Interviewer: The target is a biotin-requiring enzyme from Arthrobacter, possibly just one domain of it: MEILFPMMSGDPAEPGVLLEWRAPDGSAVAAYQVIAEVTVNKFDAEINTPVAGTLAWVVAEGDEVAQGAVIATIE

The starting binder is a nanobody, numbered sequentially along its chain: QLQLVESGGGLVQAGGSLRLSCTASGSPISMGWFRQGPGKEREFVASIDWNGGITYYVDSVKGRFTISRDNAKNTLYLQMNSLKSEDTAVYYCAAATRRGSEISYHWGKGTRVTVSS

How does it sit?

Designer: Binder F34, F44, S47 and Y105 gather around the target loop from M7 to P12. Binder I54, Y56 and V58 cover target residues between F43 and P50, while binder R98 forms a salt bridge with target E2. All structures and outcomes here are computed, not measured.

Interviewer: Does A94V/R98Y strengthen the nanobody's binding?

Designer: No, predicted binding gets far weaker. Tyrosine removes the charge that pairs with target E2, and valine adds bulk near target M7. The variant cannot be placed reliably, so contacts cannot apportion the blame.

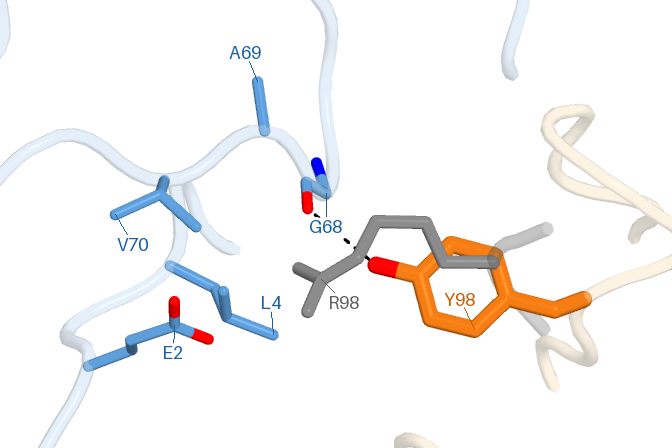
R98Y near target E2, L4, G68 and V70, with the old side chain gray, the new one orange and target residues blue. The close-ups each come from a single predicted structure, whose polar contacts are dashed; the text goes by what most predictions agree on, which may be fewer bonds.

Interviewer: Would S30M/G52S make the binder better?

Designer: Probably, yes, and it becomes the baseline. S30 only grazes target M7, whereas methionine lies against target L4, P6 and M7. Position 52 still just brushes the target. Covering that hydrophobic patch plausibly helps, though the two mutations are not separated.

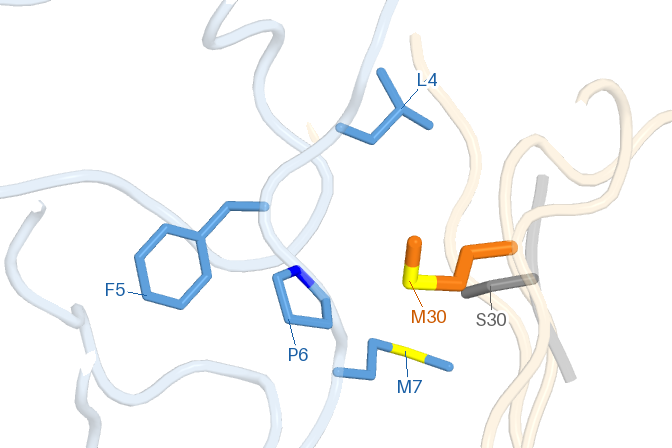
S30M beside target L4, F5, P6 and M7.

Interviewer: How does M31I/I54Y compare with the new baseline?

Designer: It probably matches it, so neither mutation is kept. Position 31 hardly reaches target M7 either way. Position 54 trades contact with target P50 for packing and a hydrogen bond at target N48, perhaps an even exchange.

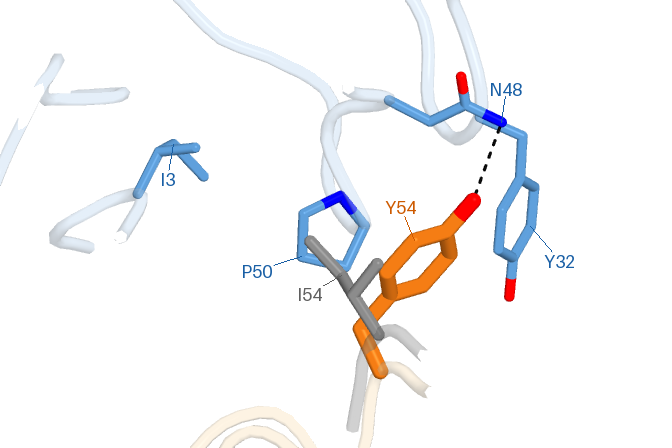
I54Y beside target I3, Y32, N48 and P50.

Interviewer: Your verdict on S52R: tighter, looser or the same?

Designer: Looser, in the prediction. Arginine reaches target M1 and P50 and hydrogen-bonds to the target's E2 backbone. However, binder M30 and D49 both lose target L4, suggesting that its bulk disturbs neighboring packing.

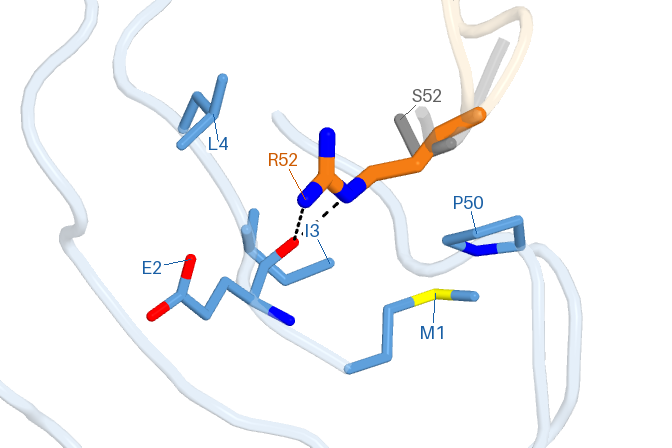
S52R among target M1, E2, L4 and P50.

Interviewer: Does M30L/D49N strengthen binding?

Designer: No, modelled binding gets much weaker. Branched leucine keeps target L4 and M7 but swaps P6 for G68, while binder residue 49, now neutral, nearly loses target L4. Either change could be responsible.

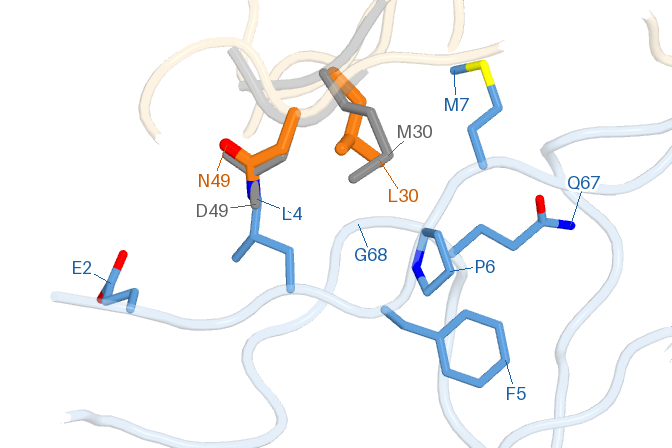
M30L/D49N with target L4, P6, M7 and G68.

Interviewer: Would I29M/A96H improve the binder?

Designer: Probably not; it looks worse. Histidine meets target M7 and Q67, where alanine only skims M7. But residue 29 gives up target G68, and binder D49 loses target L4. Neither mutation's effect is isolated.

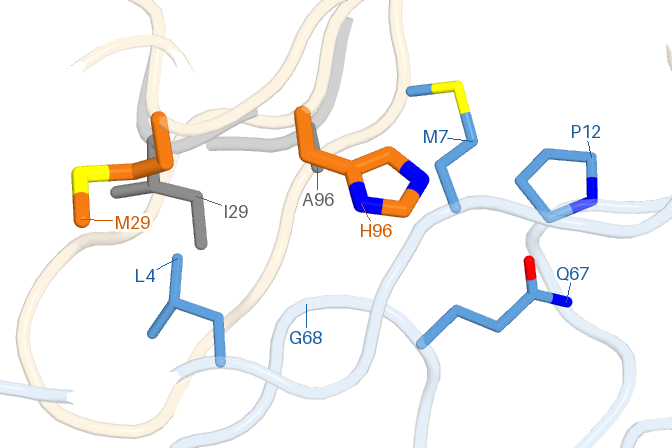
I29M/A96H with target L4, M7, Q67 and G68.

Interviewer: Evaluate Y105H against the baseline.

Designer: It probably underperforms. In this baseline, tyrosine hydrogen-bonds to the backbone of target P12 and Q67. Histidine preserves those bonds but loses target M7, so the larger ring's hydrophobic contact seems to matter.

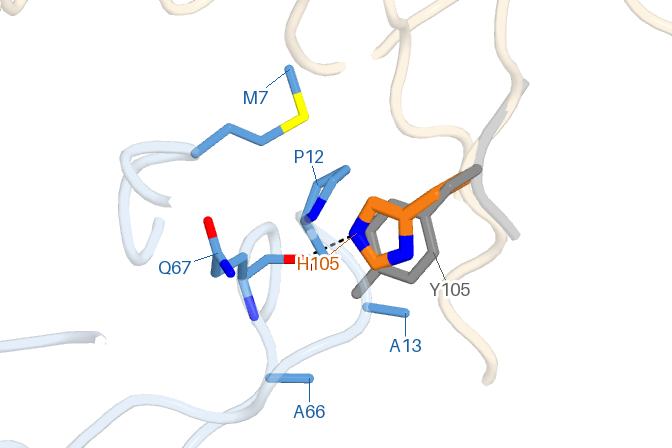
Y105H beside target M7, P12, A13 and Q67.

Interviewer: Is M30W tighter, looser or the same?

Designer: Much looser, as computed. Tryptophan retains target M7 but loses L4 and P6. Its rigid rings probably cannot follow the surface as flexible methionine does.

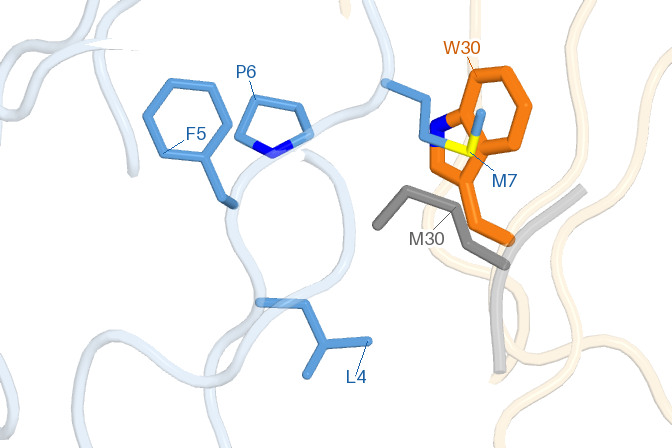
M30W beside target L4, F5, P6 and M7.

Interviewer: Does A96Q strengthen binding?

Designer: Yes, it is predicted to, and it joins the baseline. Alanine scarcely reaches target M7. Glutamine rests against it and hydrogen-bonds to the backbone of target Q67, apparently supplying both the length and the polar tip to bridge that gap.

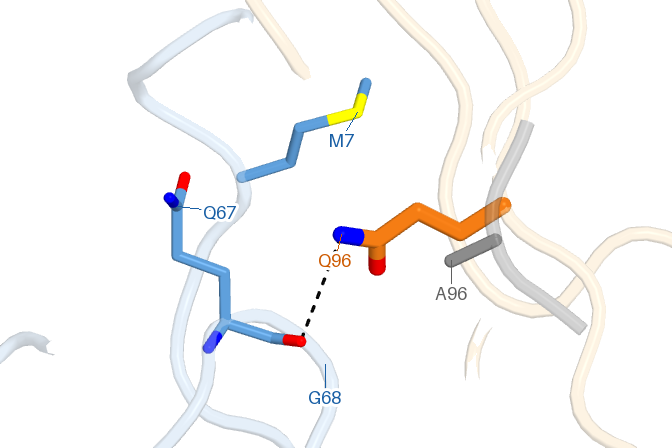
A96Q beside target M7, Q67 and G68.

Interviewer: Would Y56R make the binder better?

Designer: Probably not; it looks far worse. Arginine keeps target P6 and A45 and bonds to the target's E46 backbone, but loses target I47. Binder F44 and V58 also lose target F43. A long, charged side chain seems ill suited to this largely nonpolar surface.

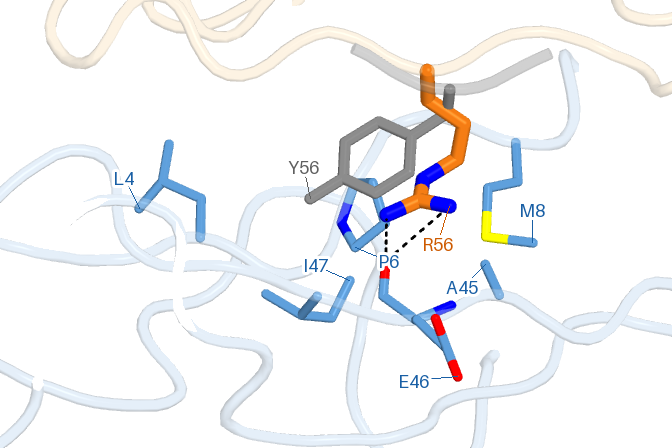
Y56R near target P6, A45, E46 and I47.

Interviewer: How does S52F compare with the baseline?

Designer: It probably falls short. Phenylalanine settles against target M1, which serine only brushes, but binder D49 loses target L4 and binder I54 loses target I3. Bulk again appears to cost contacts nearby.

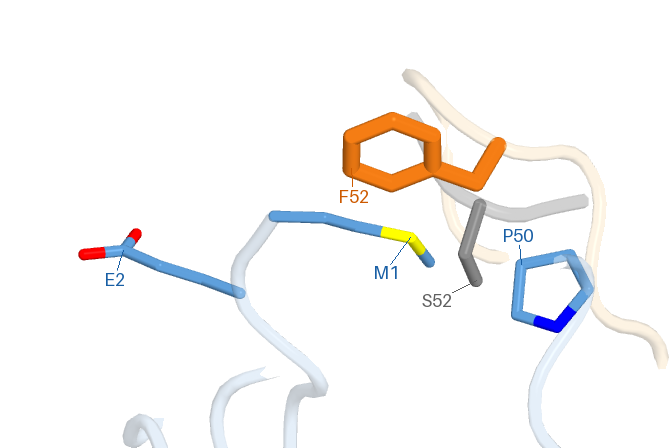
S52F beside target M1, E2 and P50.

Interviewer: Your verdict on P28V/Y56V?

Designer: Tighter, by prediction, and both mutations carry forward. V56 keeps target P6 and A45 and exchanges target I47 for F43, while binder I54 picks up I47. Compact, hydrophobic valine may fit this patch more neatly. Residue 28 has no lasting target contact in either form, but could contribute indirectly.

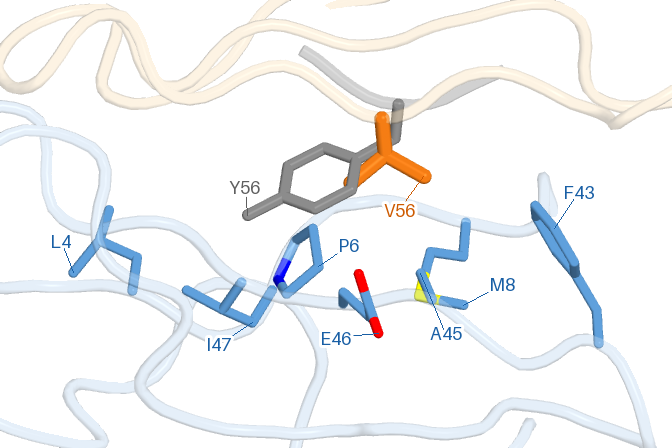
Y56V among target P6, F43, A45 and I47.

Interviewer: Does S52Y strengthen binding?

Designer: No, expected binding is far weaker. Serine lightly touches target M1, E2, I3 and P50, whereas tyrosine leans on M1 alone. Binder D49 and I54 lose target L4 and I47 respectively, consistent with crowding.

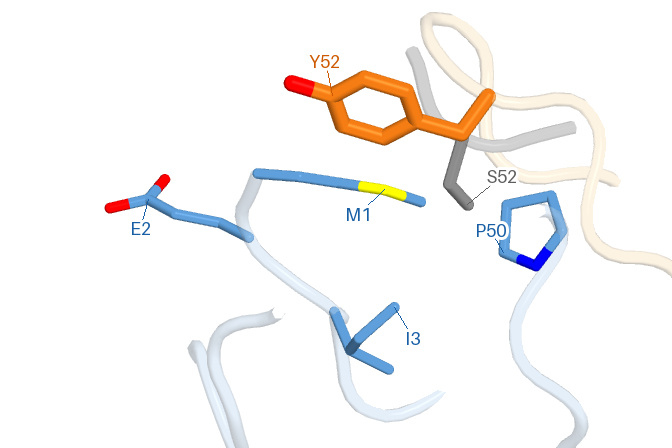
S52Y beside target M1, E2, I3 and P50.

Interviewer: Would Q96A/Y105H improve the binder?

Designer: Probably not; it looks worse. Both positions lose their hydrogen bonds to target Q67, and residue 105 also lets go of target S9 and G10. The salt bridge from binder R98 disappears too. This agrees with the earlier single mutations at both positions.

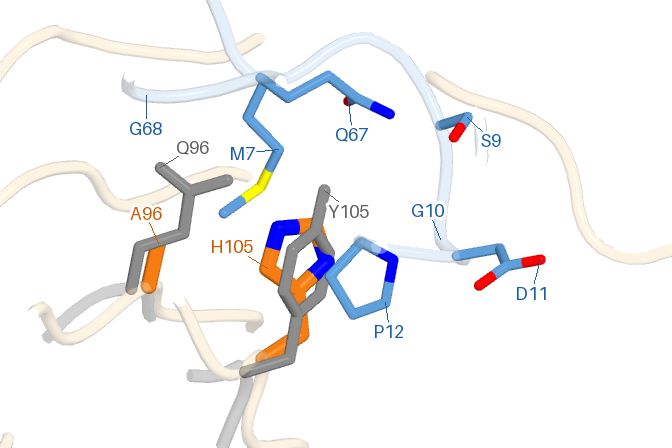
Q96A/Y105H with target M7, S9, G10, P12 and Q67.

Interviewer: Evaluate M30D/V56Y against the baseline.

Designer: It probably underperforms by a wide margin. Aspartate loses target L4 and P6, and the restored tyrosine touches target M8 instead of F43. Placing a charge against a hydrophobic patch is a likely cost, though the variant does not isolate it.

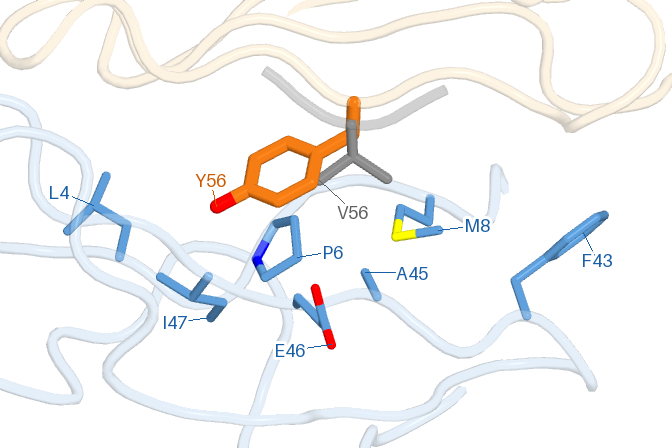
V56Y among target P6, M8, F43 and A45.

Interviewer: Is I54M tighter, looser or the same?

Designer: Looser, as modelled. Isoleucine spans target I3, I47, N48 and P50, while methionine keeps only I47 and adds P6. Both are hydrophobic, so shape probably makes the difference.

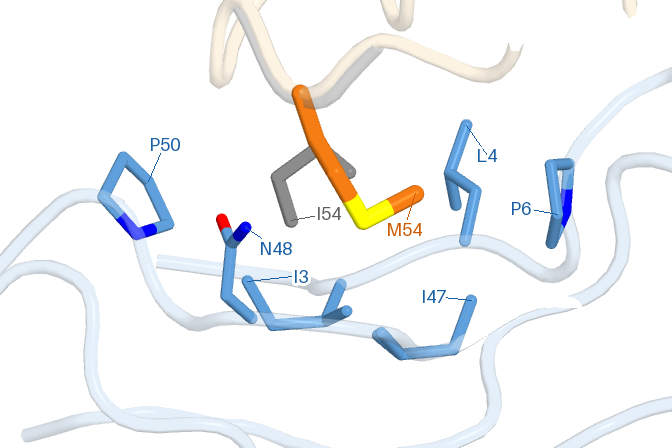
I54M among target I3, P6, I47, N48 and P50.

Interviewer: Does R98Y alone strengthen binding?

Designer: No, predicted binding gets weaker. Arginine's salt bridge to target E2 and its hydrogen bond to the target's G68 backbone both vanish, leaving tyrosine just grazing G68. A neutral ring apparently cannot replace that charged tip.

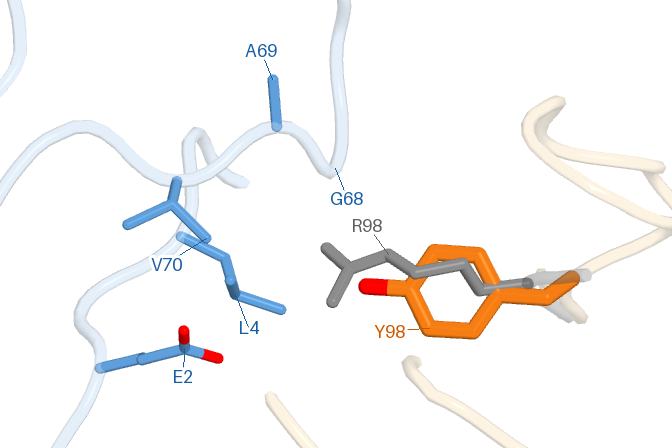
R98Y near target E2, L4, G68 and V70.

Interviewer: Would V56S/A94D make the binder better?

Designer: Probably not; it looks much worse. Serine keeps target P6 but loses F43 and A45, and aspartate loses the contact that alanine now makes with target M7. Both put polar groups where nonpolar ones pack, so either could hurt.

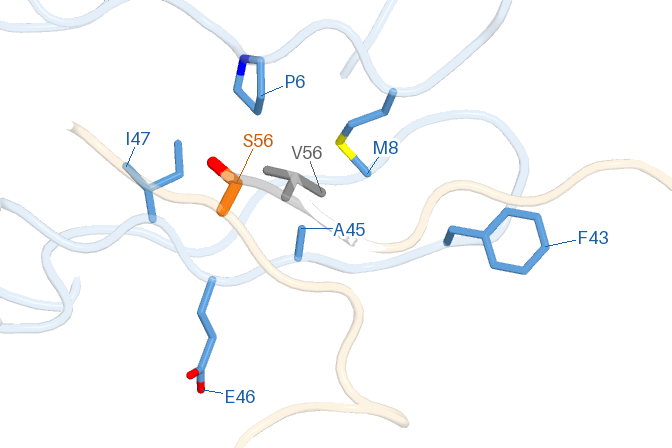
V56S near target P6, F43, A45 and I47.

Interviewer: How does S52D/Y105H compare with the baseline?

Designer: It probably falls far short. Aspartate sits more firmly on target M1 and P50, but binder D49 and I54 lose target L4 and I47. Histidine retains only target P12. Y105H is unfavorable alone in an earlier baseline, and S52D may add to the damage.

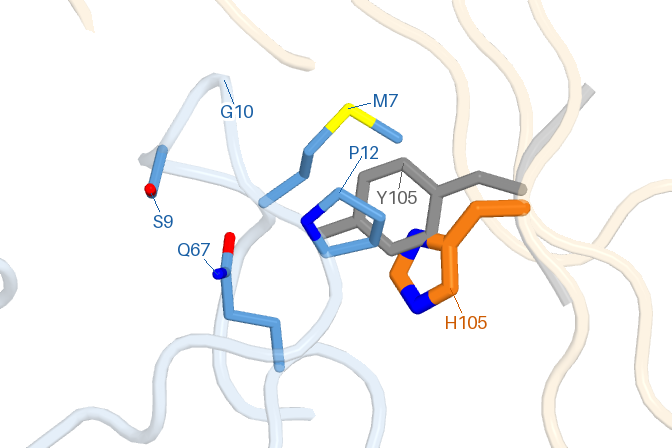
Y105H beside target M7, S9, G10, P12 and Q67.

Interviewer: Which design comes out best overall?

Designer: The one carrying P28V/S30M/G52S/Y56V/A96Q. It is predicted to bind far better than the start, with a confidently modelled interface. Its sequence is: QLQLVESGGGLVQAGGSLRLSCTASGSVIMMGWFRQGPGKEREFVASIDWNSGITVYVDSVKGRFTISRDNAKNTLYLQMNSLKSEDTAVYYCAAQTRRGSEISYHWGKGTRVTVSS

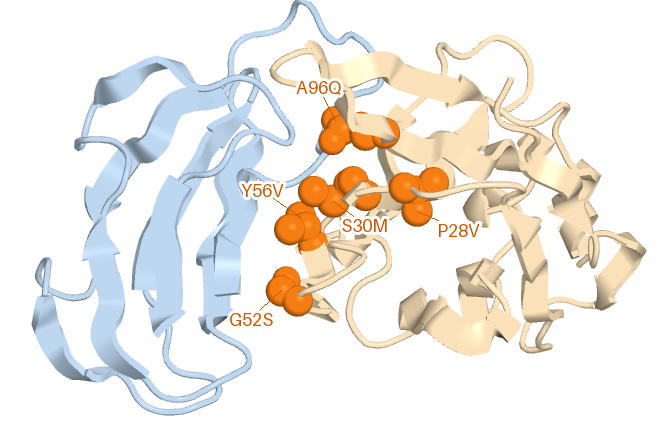
The final complex, with the target pale blue, the binder pale orange and side chains that differ from the start as orange spheres.

Interviewer: What does this target want from a binder?

Designer: The predictions favor close, mostly hydrophobic packing around target M7, supplied by binder M30, F34, F44, A94 and Y105. Flexible methionine at position 30 extends that cover to target L4 and P6. On the neighboring strands, they favor branched, nonpolar side chains at binder 54 and 56, although valine's gain at 56 is seen only together with P28V.

Polar groups are favored where they find a partner without sacrificing packing. Binder Q96 bonds to the target's Q67 backbone, binder R98 pairs with target E2, and binder Y105 bonds to target S9 and Q67. Binder position 52 does best when small.

The predictions argue against bulk at binder 52, tryptophan at 30, methionine at 54, arginine at 56, tyrosine at 98 and histidine at 105. Aspartate at 30 or 94 and serine at 56 also look risky, though they appear only in paired mutations. A new contact or hydrogen bond tends not to pay when it displaces the packing around it.